Student: The target is a chemokine interleukin-8-like domain-containing protein from Teleostei.

Target sequence: MEFTLKSPTFLLAAVICLQLYQAQMGESMHIMLRCACPESNKFIPDALANFTIIEKGAHCPSDEIIVTLQKNNQKVCLSPSERQGQHLLNCWQRINKDESRKAACLRRRRPHKK

Starting antibody Fv, numbered sequentially along each chain: VH: EVQLVESGGGLVKPGGSLKLSCAASGFTFSSYFMSWVRQTPEKRLEWVATITNSGKYKYYPDSVKGRFTISRDNAKNSLYLQMSSLRSEDTAMYYCARGWSQSYLYMGMDYWGQGTSVTVSS VL: EIVLTQSPALMAASPGEKVTITCSVSLSSPNMEIFWYQQKSETSPKPWIYGTSNLASGVPVRFSGSGSGTSYSLTISSMEAEDAATYYCQQSTQLPLTFGGGTKLEIK

This is the structural model for those sequences.
Amino acid sequence: MEFTLKSPTFLLAAVICLQLYQAQMGESMHIMLRCACPESNKFIPDALANFTIIEKGAHCPSDEIIVTLQKNNQKVCLSPSERQGQHLLNCWQRINKDESRKAACLRRRRPHKK
Amino acid sequence: EVQLVESGGGLVKPGGSLKLSCAASGFTFSSYFMSWVRQTPEKRLEWVATITNSGKYKYYPDSVKGRFTISRDNAKNSLYLQMSSLRSEDTAMYYCARGWSQSYLYMGMDYWGQGTSVTVSS
Amino acid sequence: EIVLTQSPALMAASPGEKVTITCSVSLSSPNMEIFWYQQKSETSPKPWIYGTSNLASGVPVRFSGSGSGTSYSLTISSMEAEDAATYYCQQSTQLPLTFGGGTKLEIK
């Protein structure tokens, strides 16, 4: 019993399907075209309420850190290549990118009665 | 407090040019992304341009790209919009707007000026 | 490009009625946030709601914002005459930044 894998019709169909698949994948990869943080701060002294990590990809060649300030809920871009940003990235990896555990990565200033 | 005052609007013929200005006060101008947003006679709001706090990066929708140039002078607390090759569909009230967030591209606008009117008509 | 469709385009409400204005977005994003603006006749837009659900300074507590995915709303728990205005939603997750077509809210 010969298998149909030698059929020119099956080979042609497989090539066409692969080309259509690749075209669709390429179009999806172009949806996000720009970095969210074209400029960023080396250090943010304000207390942080939250952070978001956007991993590098087709849209932006570097990881991006967007923090939310406690005082006014403003979003501010933090550099991923400086000390403060590196600490956040390392903590994010340490909590296994678990959104529910982000509070463990946020530095807080506690009132101290002394 | 925060003030944004636009100027430079007027009547201009199709194909013409016009430069809008926005004077900012009451905040640290150089720390904010700034935008121009226009409101058409049909009351639709359209984003026109955004410039980063340093002025290094500028963003436009396709409808104005190549015809409009946003710029800023942080020493003078001023924002500008140079418009050229104007079309009838550019007729609108043009607002100077401050970005809600510092240094983040994808944001709303928390202060709007009173606007300056641009009419493009033969 | 993300298209925002507001509904209704025009409505009227009596004092004390609950009002809900809807903003539908054509494409969802994990970090989608909706901003709302109030504009009264012959004035510029004012910030009203930011980050989908946070009231801007000075906004009465009868206003609220909510939503996720492709559907977002602005709600007035009890309509007052001063709430008559046009309301616009805005997405700021992708360029071009885009606005809804507006909902004109009138007092009845």

All structures and binding effects here are computer predictions, not measurements.

What does heavy-chain Q102E + light-chain Q94L do in the first trial?

Tutor: It gives a much poorer predicted binder. Heavy-chain Q102, in CDR-H3, only grazes target residues Q74 to C77, and light-chain Q94 has no steady contact. The variant has no reliable pose, so its contacts cannot explain the loss.

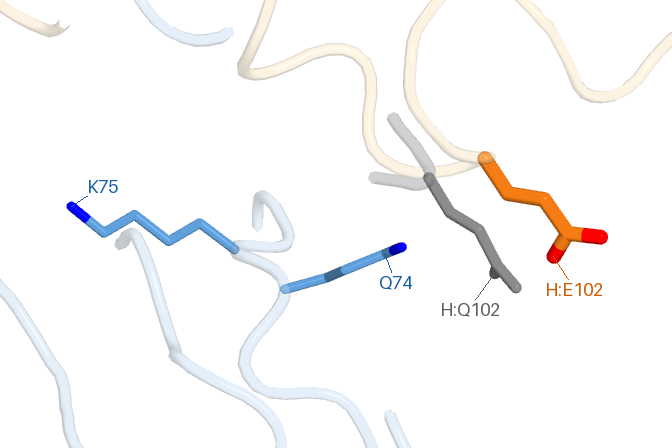
Heavy-chain Q102E near target Q74 and K75, with the old side chain gray, the new one orange and target residues blue. These views use one predicted model apiece and draw its polar contacts as dashes; some don't hold up in repeat predictions, and the text doesn't count them.

Student: What about heavy-chain Y104I + light-chain N31K?

Tutor: This is a much better predicted binder and becomes the parent. Heavy-chain Y104 lay against target A36, I66, K75 and C77, whereas I104 makes a backbone-to-backbone hydrogen bond with A36. Light-chain K31 just brushes target I54.

The pose shifts and several hydrogen bonds go, but heavy-chain Y32 now meets target Q74, and heavy-chain Q102 bonds to target N41 and rests on V76. Removing the bulky ring may let the loop settle differently, though neither change is tested alone.

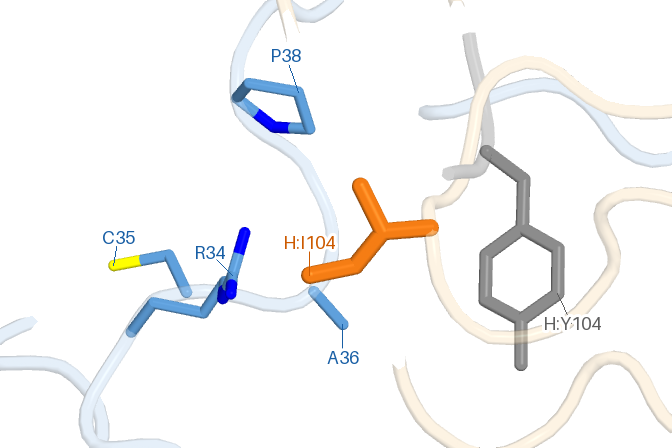
Heavy-chain Y104I beside target R34, C35, A36 and P38, with the old binder overlaid on the new pose.

Student: And heavy-chain S103N on that parent?

Tutor: The result is a better predicted binder, so N103 is carried forward. Serine hydrogen-bonded to the backbone of target A36, while asparagine packs against A36 and I66. Its larger side chain probably fills this spot more fully, outweighing the lost bond and a lost contact between heavy-chain Y57 and target E39.

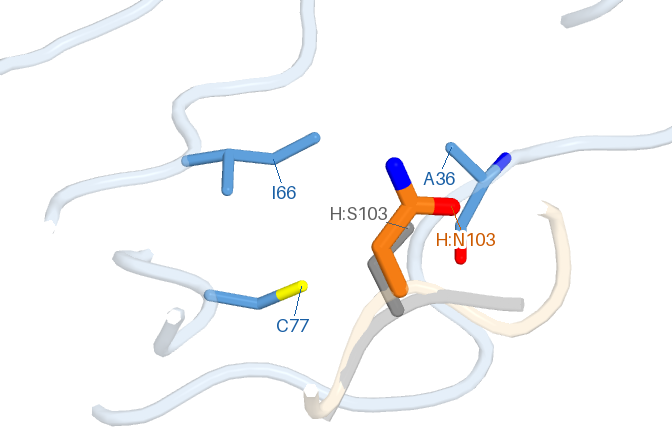
Heavy-chain S103N with target A36, I66 and C77.

Student: How does heavy-chain S54G + S101A fare?

Tutor: It is a much poorer predicted binder. Heavy-chain S54, in CDR-H2, bonded to target E39 through both backbone and hydroxyl, and glycine hardly reaches it. A101 still touches target K75 as serine did, but the pose moves and heavy-chain Q102 loses its bond to the target's C77 backbone. Leaving the E39 carboxylate short of donors is a plausible cause, though A101 may contribute.

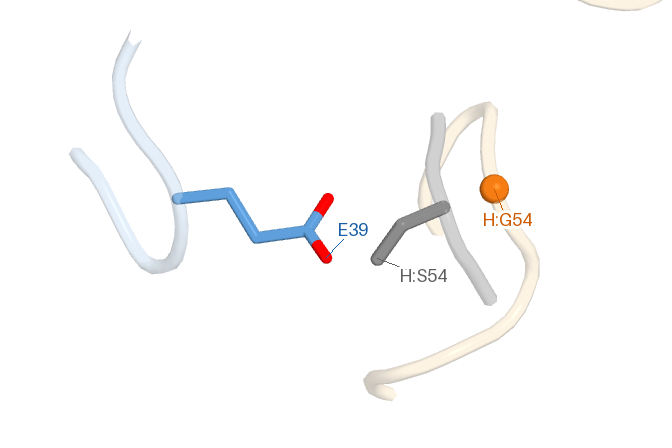
Heavy-chain S54G beside target E39.

Student: What happens with heavy-chain S31Q + L105V?

Tutor: That makes a far poorer predicted binder. In CDR-H1, the backbone bond from S31 to target Q74 disappears. Heavy-chain L105 covered target R34 and A36, but the shorter valine sits on I66 and K75 in a shifted pose. Heavy-chain Y32 also lets go of target N72 and Q74. Either change could drive this rearrangement.

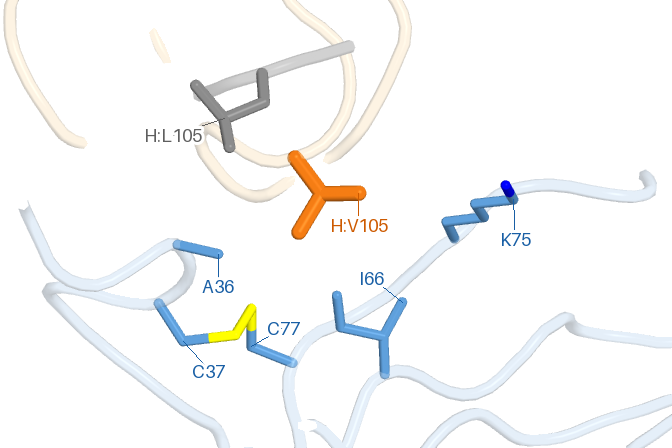
Heavy-chain L105V with target A36, C37, I66, K75 and C77, the old binder overlaid on the new pose.

Student: And heavy-chain W100K alone?

Tutor: It is about as good a predicted binder as the parent, which stays. Tryptophan only skimmed target N73, Q74 and K75. Lysine lies against N73 and pairs its backbone with that of K75. The ring seems dispensable, but the new contacts bring no clear gain.

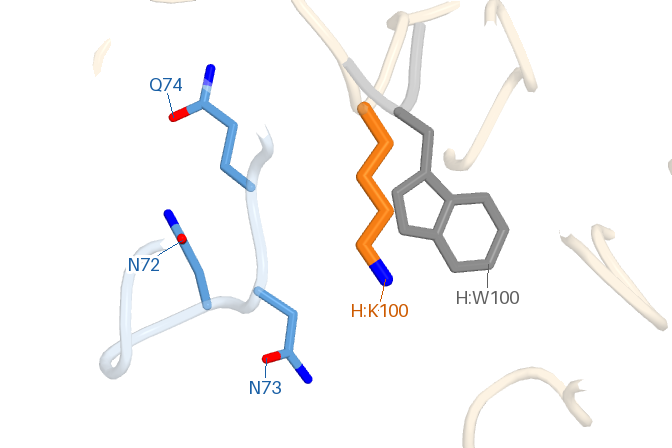
Heavy-chain W100K near target N72, N73 and Q74.

Student: What comes of heavy-chain Y32H + Y59K?

Tutor: A much poorer predicted binder. Heavy-chain Y32 hydrogen-bonded to target N72 and leaned on Q74, and histidine keeps neither contact. Heavy-chain Y59 lay on target P38, while lysine only grazes target L33 as the pose shifts. Aromatic rings stack well against proline, so both changes plausibly remove something useful.

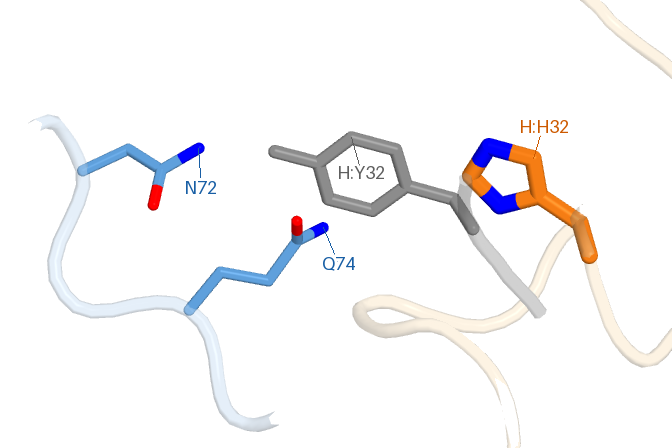
Heavy-chain Y32H with target N72 and Q74.

Student: How about heavy-chain W100K + L105F + G108E?

Tutor: Together they make a better predicted binder, the new parent. Heavy-chain F105 spans target R34, C35 and A36, adding C35 to what leucine covered, although heavy-chain N103 loses A36. K100 lies along target N73 and Q74 and bonds to the K75 backbone. Position 108 has no steady contact before or after.

Since W100K alone makes little difference, the broader phenylalanine is a tempting explanation, but nothing separates it from E108 or a joint effect.

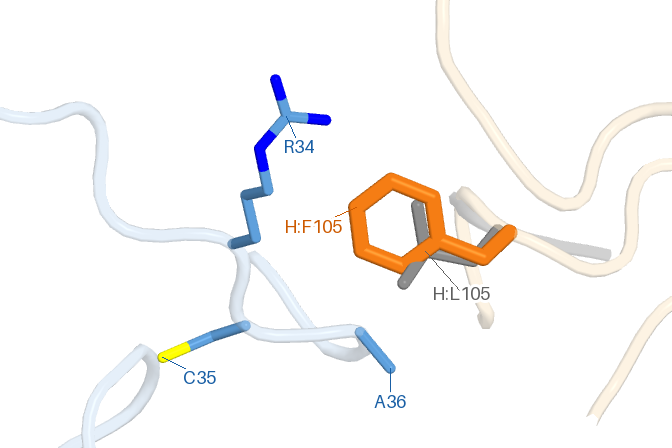
Heavy-chain L105F with target R34, C35 and A36.

Student: What does heavy-chain Q102N + I104P do?

Tutor: The variant is a far poorer predicted binder. Heavy-chain Q102 hydrogen-bonded to target N41 and to the backbones of K75 and C77, and packed on V76 and C77. Asparagine, one carbon shorter, keeps only the K75 bond and the V76 contact. P104 touches target P38 but loses the backbone bond to A36, perhaps because proline has no amide hydrogen to donate.

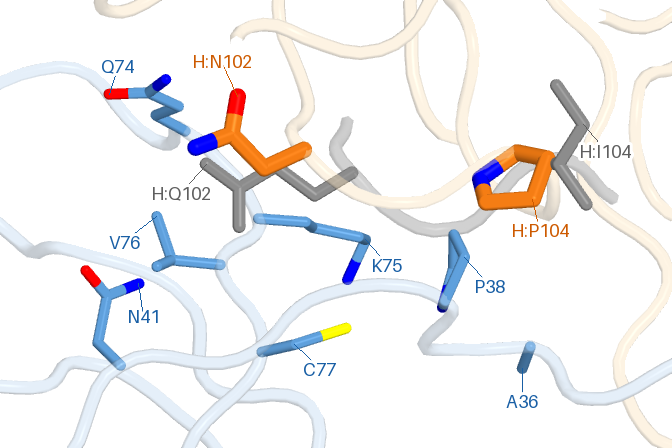
Heavy-chain Q102N + I104P with target A36, P38, N41 and Q74 to C77.

Student: And heavy-chain K100S + I104L?

Tutor: This too is a much poorer predicted binder. Heavy-chain S100 keeps the backbone bond to target K75 but no longer covers N73 and Q74. L104 keeps the bond to target A36 but packs on P38 instead. Heavy-chain T52 and S54 each lose a contact with target E39, and Q102 loses its bond to target C77. Side-chain shape seems to matter even where backbone pairing survives.

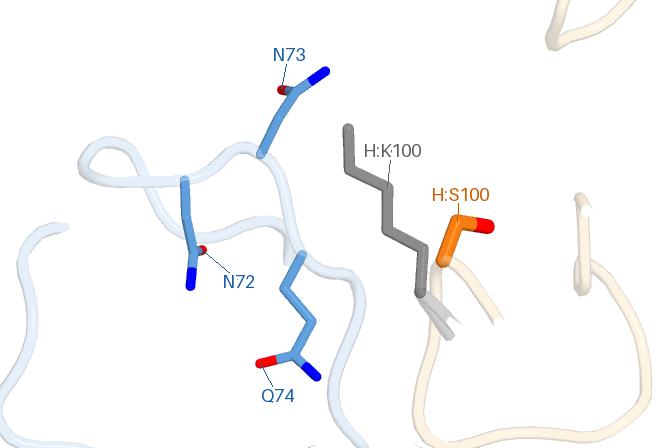
Heavy-chain K100S near target N72, N73 and Q74.

Student: What about heavy-chain S54Y + K56L + Y57S?

Tutor: It is a poorer predicted binder. Y54 and L56 both pack against target E39 and bond to it through their backbones, where K56 had scarcely touched it. But the S54 hydroxyl bond is gone, and S57 only brushes target P38, on which the tyrosine rested. Greasy contact with a glutamate may be weak compensation.

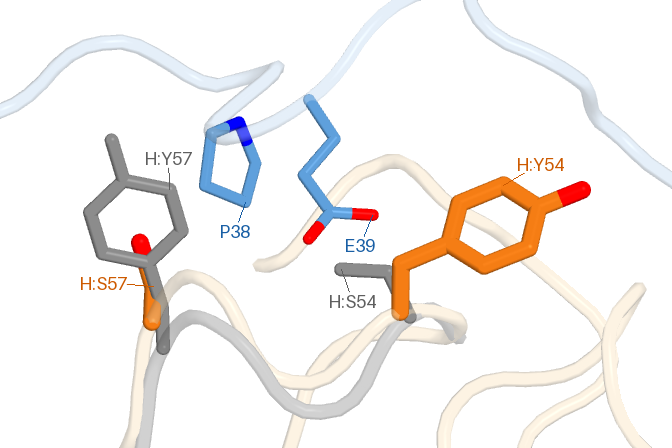
Heavy-chain S54Y and Y57S with target P38 and E39.

Student: How does heavy-chain K100R compare?

Tutor: As a predicted binder, it is about level with the parent, so lysine stays. Arginine keeps the contact with target N73 and the backbone bond to K75. Packing on target Q74 goes, as does the backbone bond from heavy-chain S54 to target E39. Either long, basic side chain appears acceptable here.

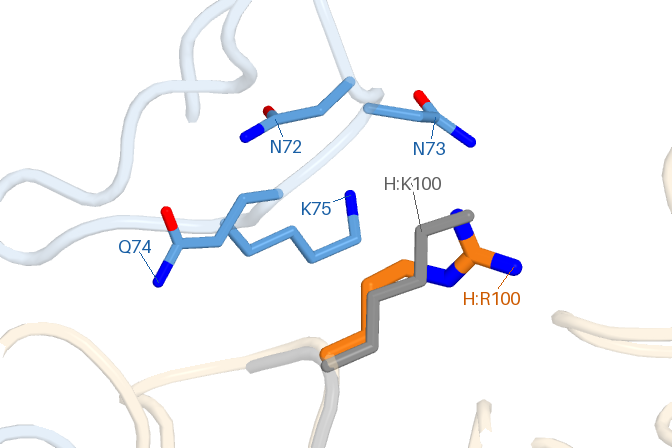
Heavy-chain K100R with target N72 to K75.

Student: And heavy-chain Y32K + S54T?

Tutor: That pair yields a poorer predicted binder. K32 packs on target Q74 and hydrogen-bonds to it, but gives up the tyrosine's bond to N72. T54 keeps a side-chain bond to target E39 and packs against it, yet loses the backbone bond, and heavy-chain T52 stops packing there. These look like only partial replacements.

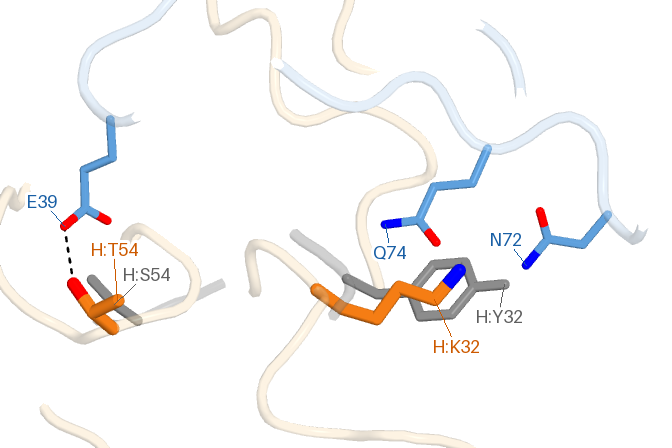
Heavy-chain Y32K + S54T with target E39, N72 and Q74.

Student: What follows from heavy-chain S54A + Y57G + Y59K?

Tutor: A far poorer predicted binder. A54 holds target E39 by its backbone alone, and both tyrosine contacts with target P38 vanish. Heavy-chain N53 and K56 gain bonds to E39, while K100 loses its backbone bond to target K75. Extra bonds to the glutamate apparently cannot offset these losses.

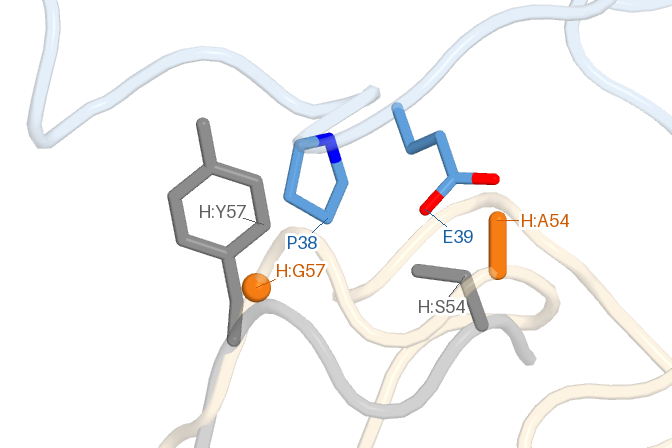
Heavy-chain S54A and Y57G with target P38 and E39.

Student: How does heavy-chain Y32H + N103R + I104L do?

Tutor: It comes out as a much poorer predicted binder. H32 loses target N72 and hardly touches Q74. R103 lies on target K75 rather than I66, bringing two positive side chains together, which may be unfavorable. L104 only grazes target A36. Heavy-chain K100 and Q102 lose their bonds to the target's K75 and C77 backbones respectively, and although other bonds form, the damage is too widespread to pin on one change.

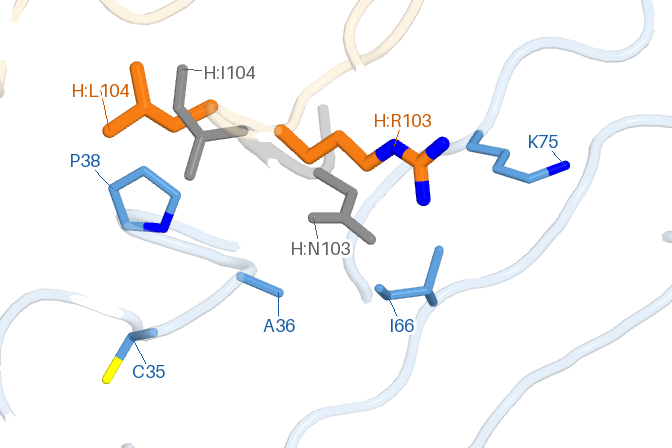
Heavy-chain N103R and I104L with target C35, A36, P38, I66 and K75.

Student: What about heavy-chain K100W + N103S + F105L?

Tutor: Restoring these starting residues makes a much poorer predicted binder. W100 touches target N73 and K75 without the backbone bond, S103 trades target I66 for a bond to the A36 backbone, and L105 covers only A36. Heavy-chain E108 is still present, so it does not sustain the earlier gains by itself.

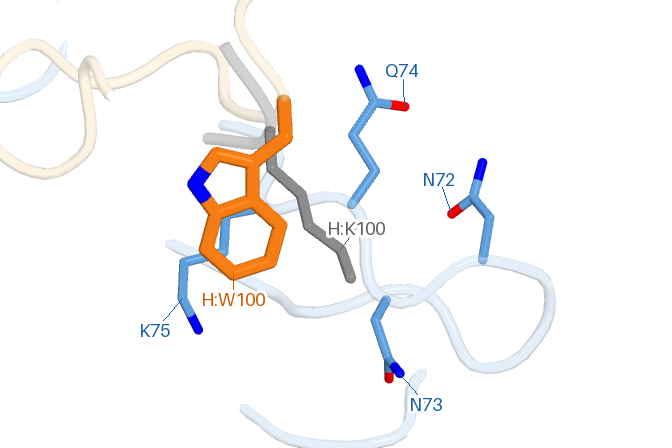
Heavy-chain K100W with target N72 to K75.

Student: And heavy-chain N53L + Q102N?

Tutor: This is a far poorer predicted binder. N53 scarcely met target E39, and L53 gains a backbone bond to it. N102, however, keeps only the backbone bond to target K75, losing N41, V76 and C77. Heavy-chain S31, Y32 and K100 lose hydrogen bonds too. Both trials with N102 suggest that glutamine's reach matters, though neither isolates it.

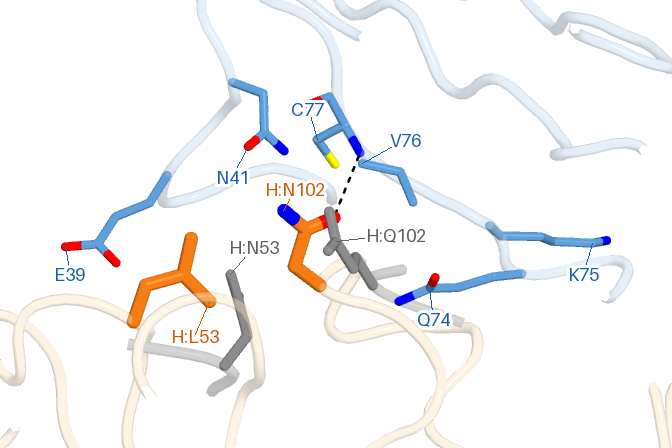
Heavy-chain N53L + Q102N with target E39, N41 and Q74 to C77.

Student: Which design is best overall?

Tutor: The current parent, a much better predicted binder than the start, with a confidently modelled interface. It carries heavy-chain W100K + S103N + Y104I + L105F + G108E and light-chain N31K.

Final sequence: VH: EVQLVESGGGLVKPGGSLKLSCAASGFTFSSYFMSWVRQTPEKRLEWVATITNSGKYKYYPDSVKGRFTISRDNAKNSLYLQMSSLRSEDTAMYYCARGKSQNIFYMEMDYWGQGTSVTVSS VL: EIVLTQSPALMAASPGEKVTITCSVSLSSPKMEIFWYQQKSETSPKPWIYGTSNLASGVPVRFSGSGSGTSYSLTISSMEAEDAATYYCQQSTQLPLTFGGGTKLEIK

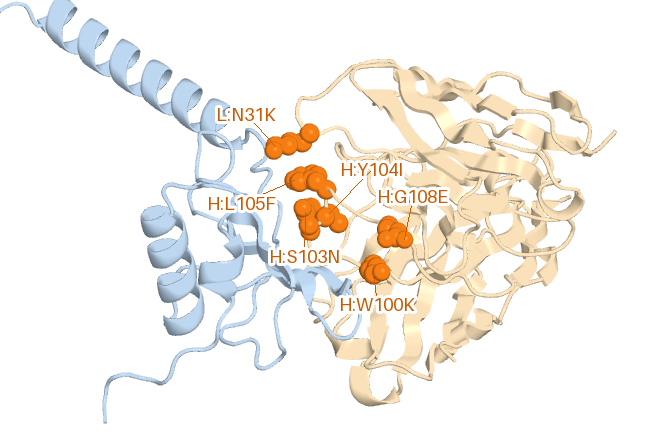
The final complex, with the target pale blue, the binder pale orange and side chains that differ from the start as orange spheres.

Student: So what does this target want from a binder?

Tutor: The predictions favor a heavy-chain CDR-H3 that pairs its backbone with target A36 and K75. Within it, they favor glutamine at 102 to reach target N41 and C77, asparagine at 103 against target I66, isoleucine at 104, and phenylalanine at 105 across target R34 to A36. Position 100 accepts lysine or arginine.

Around that loop, they favor heavy-chain aromatics F33, Y57 and Y59 on target P38, the small hydroxyl side chains of heavy-chain T52 and S54 bonding to target E39, and heavy-chain Y32 bridging target N72 and Q74.

They disfavor designs that shorten heavy-chain Q102, put proline or leucine at 104, or replace S54 or the tyrosines at 32, 57 and 59. Those warnings come from combined changes, so each residue's share remains uncertain.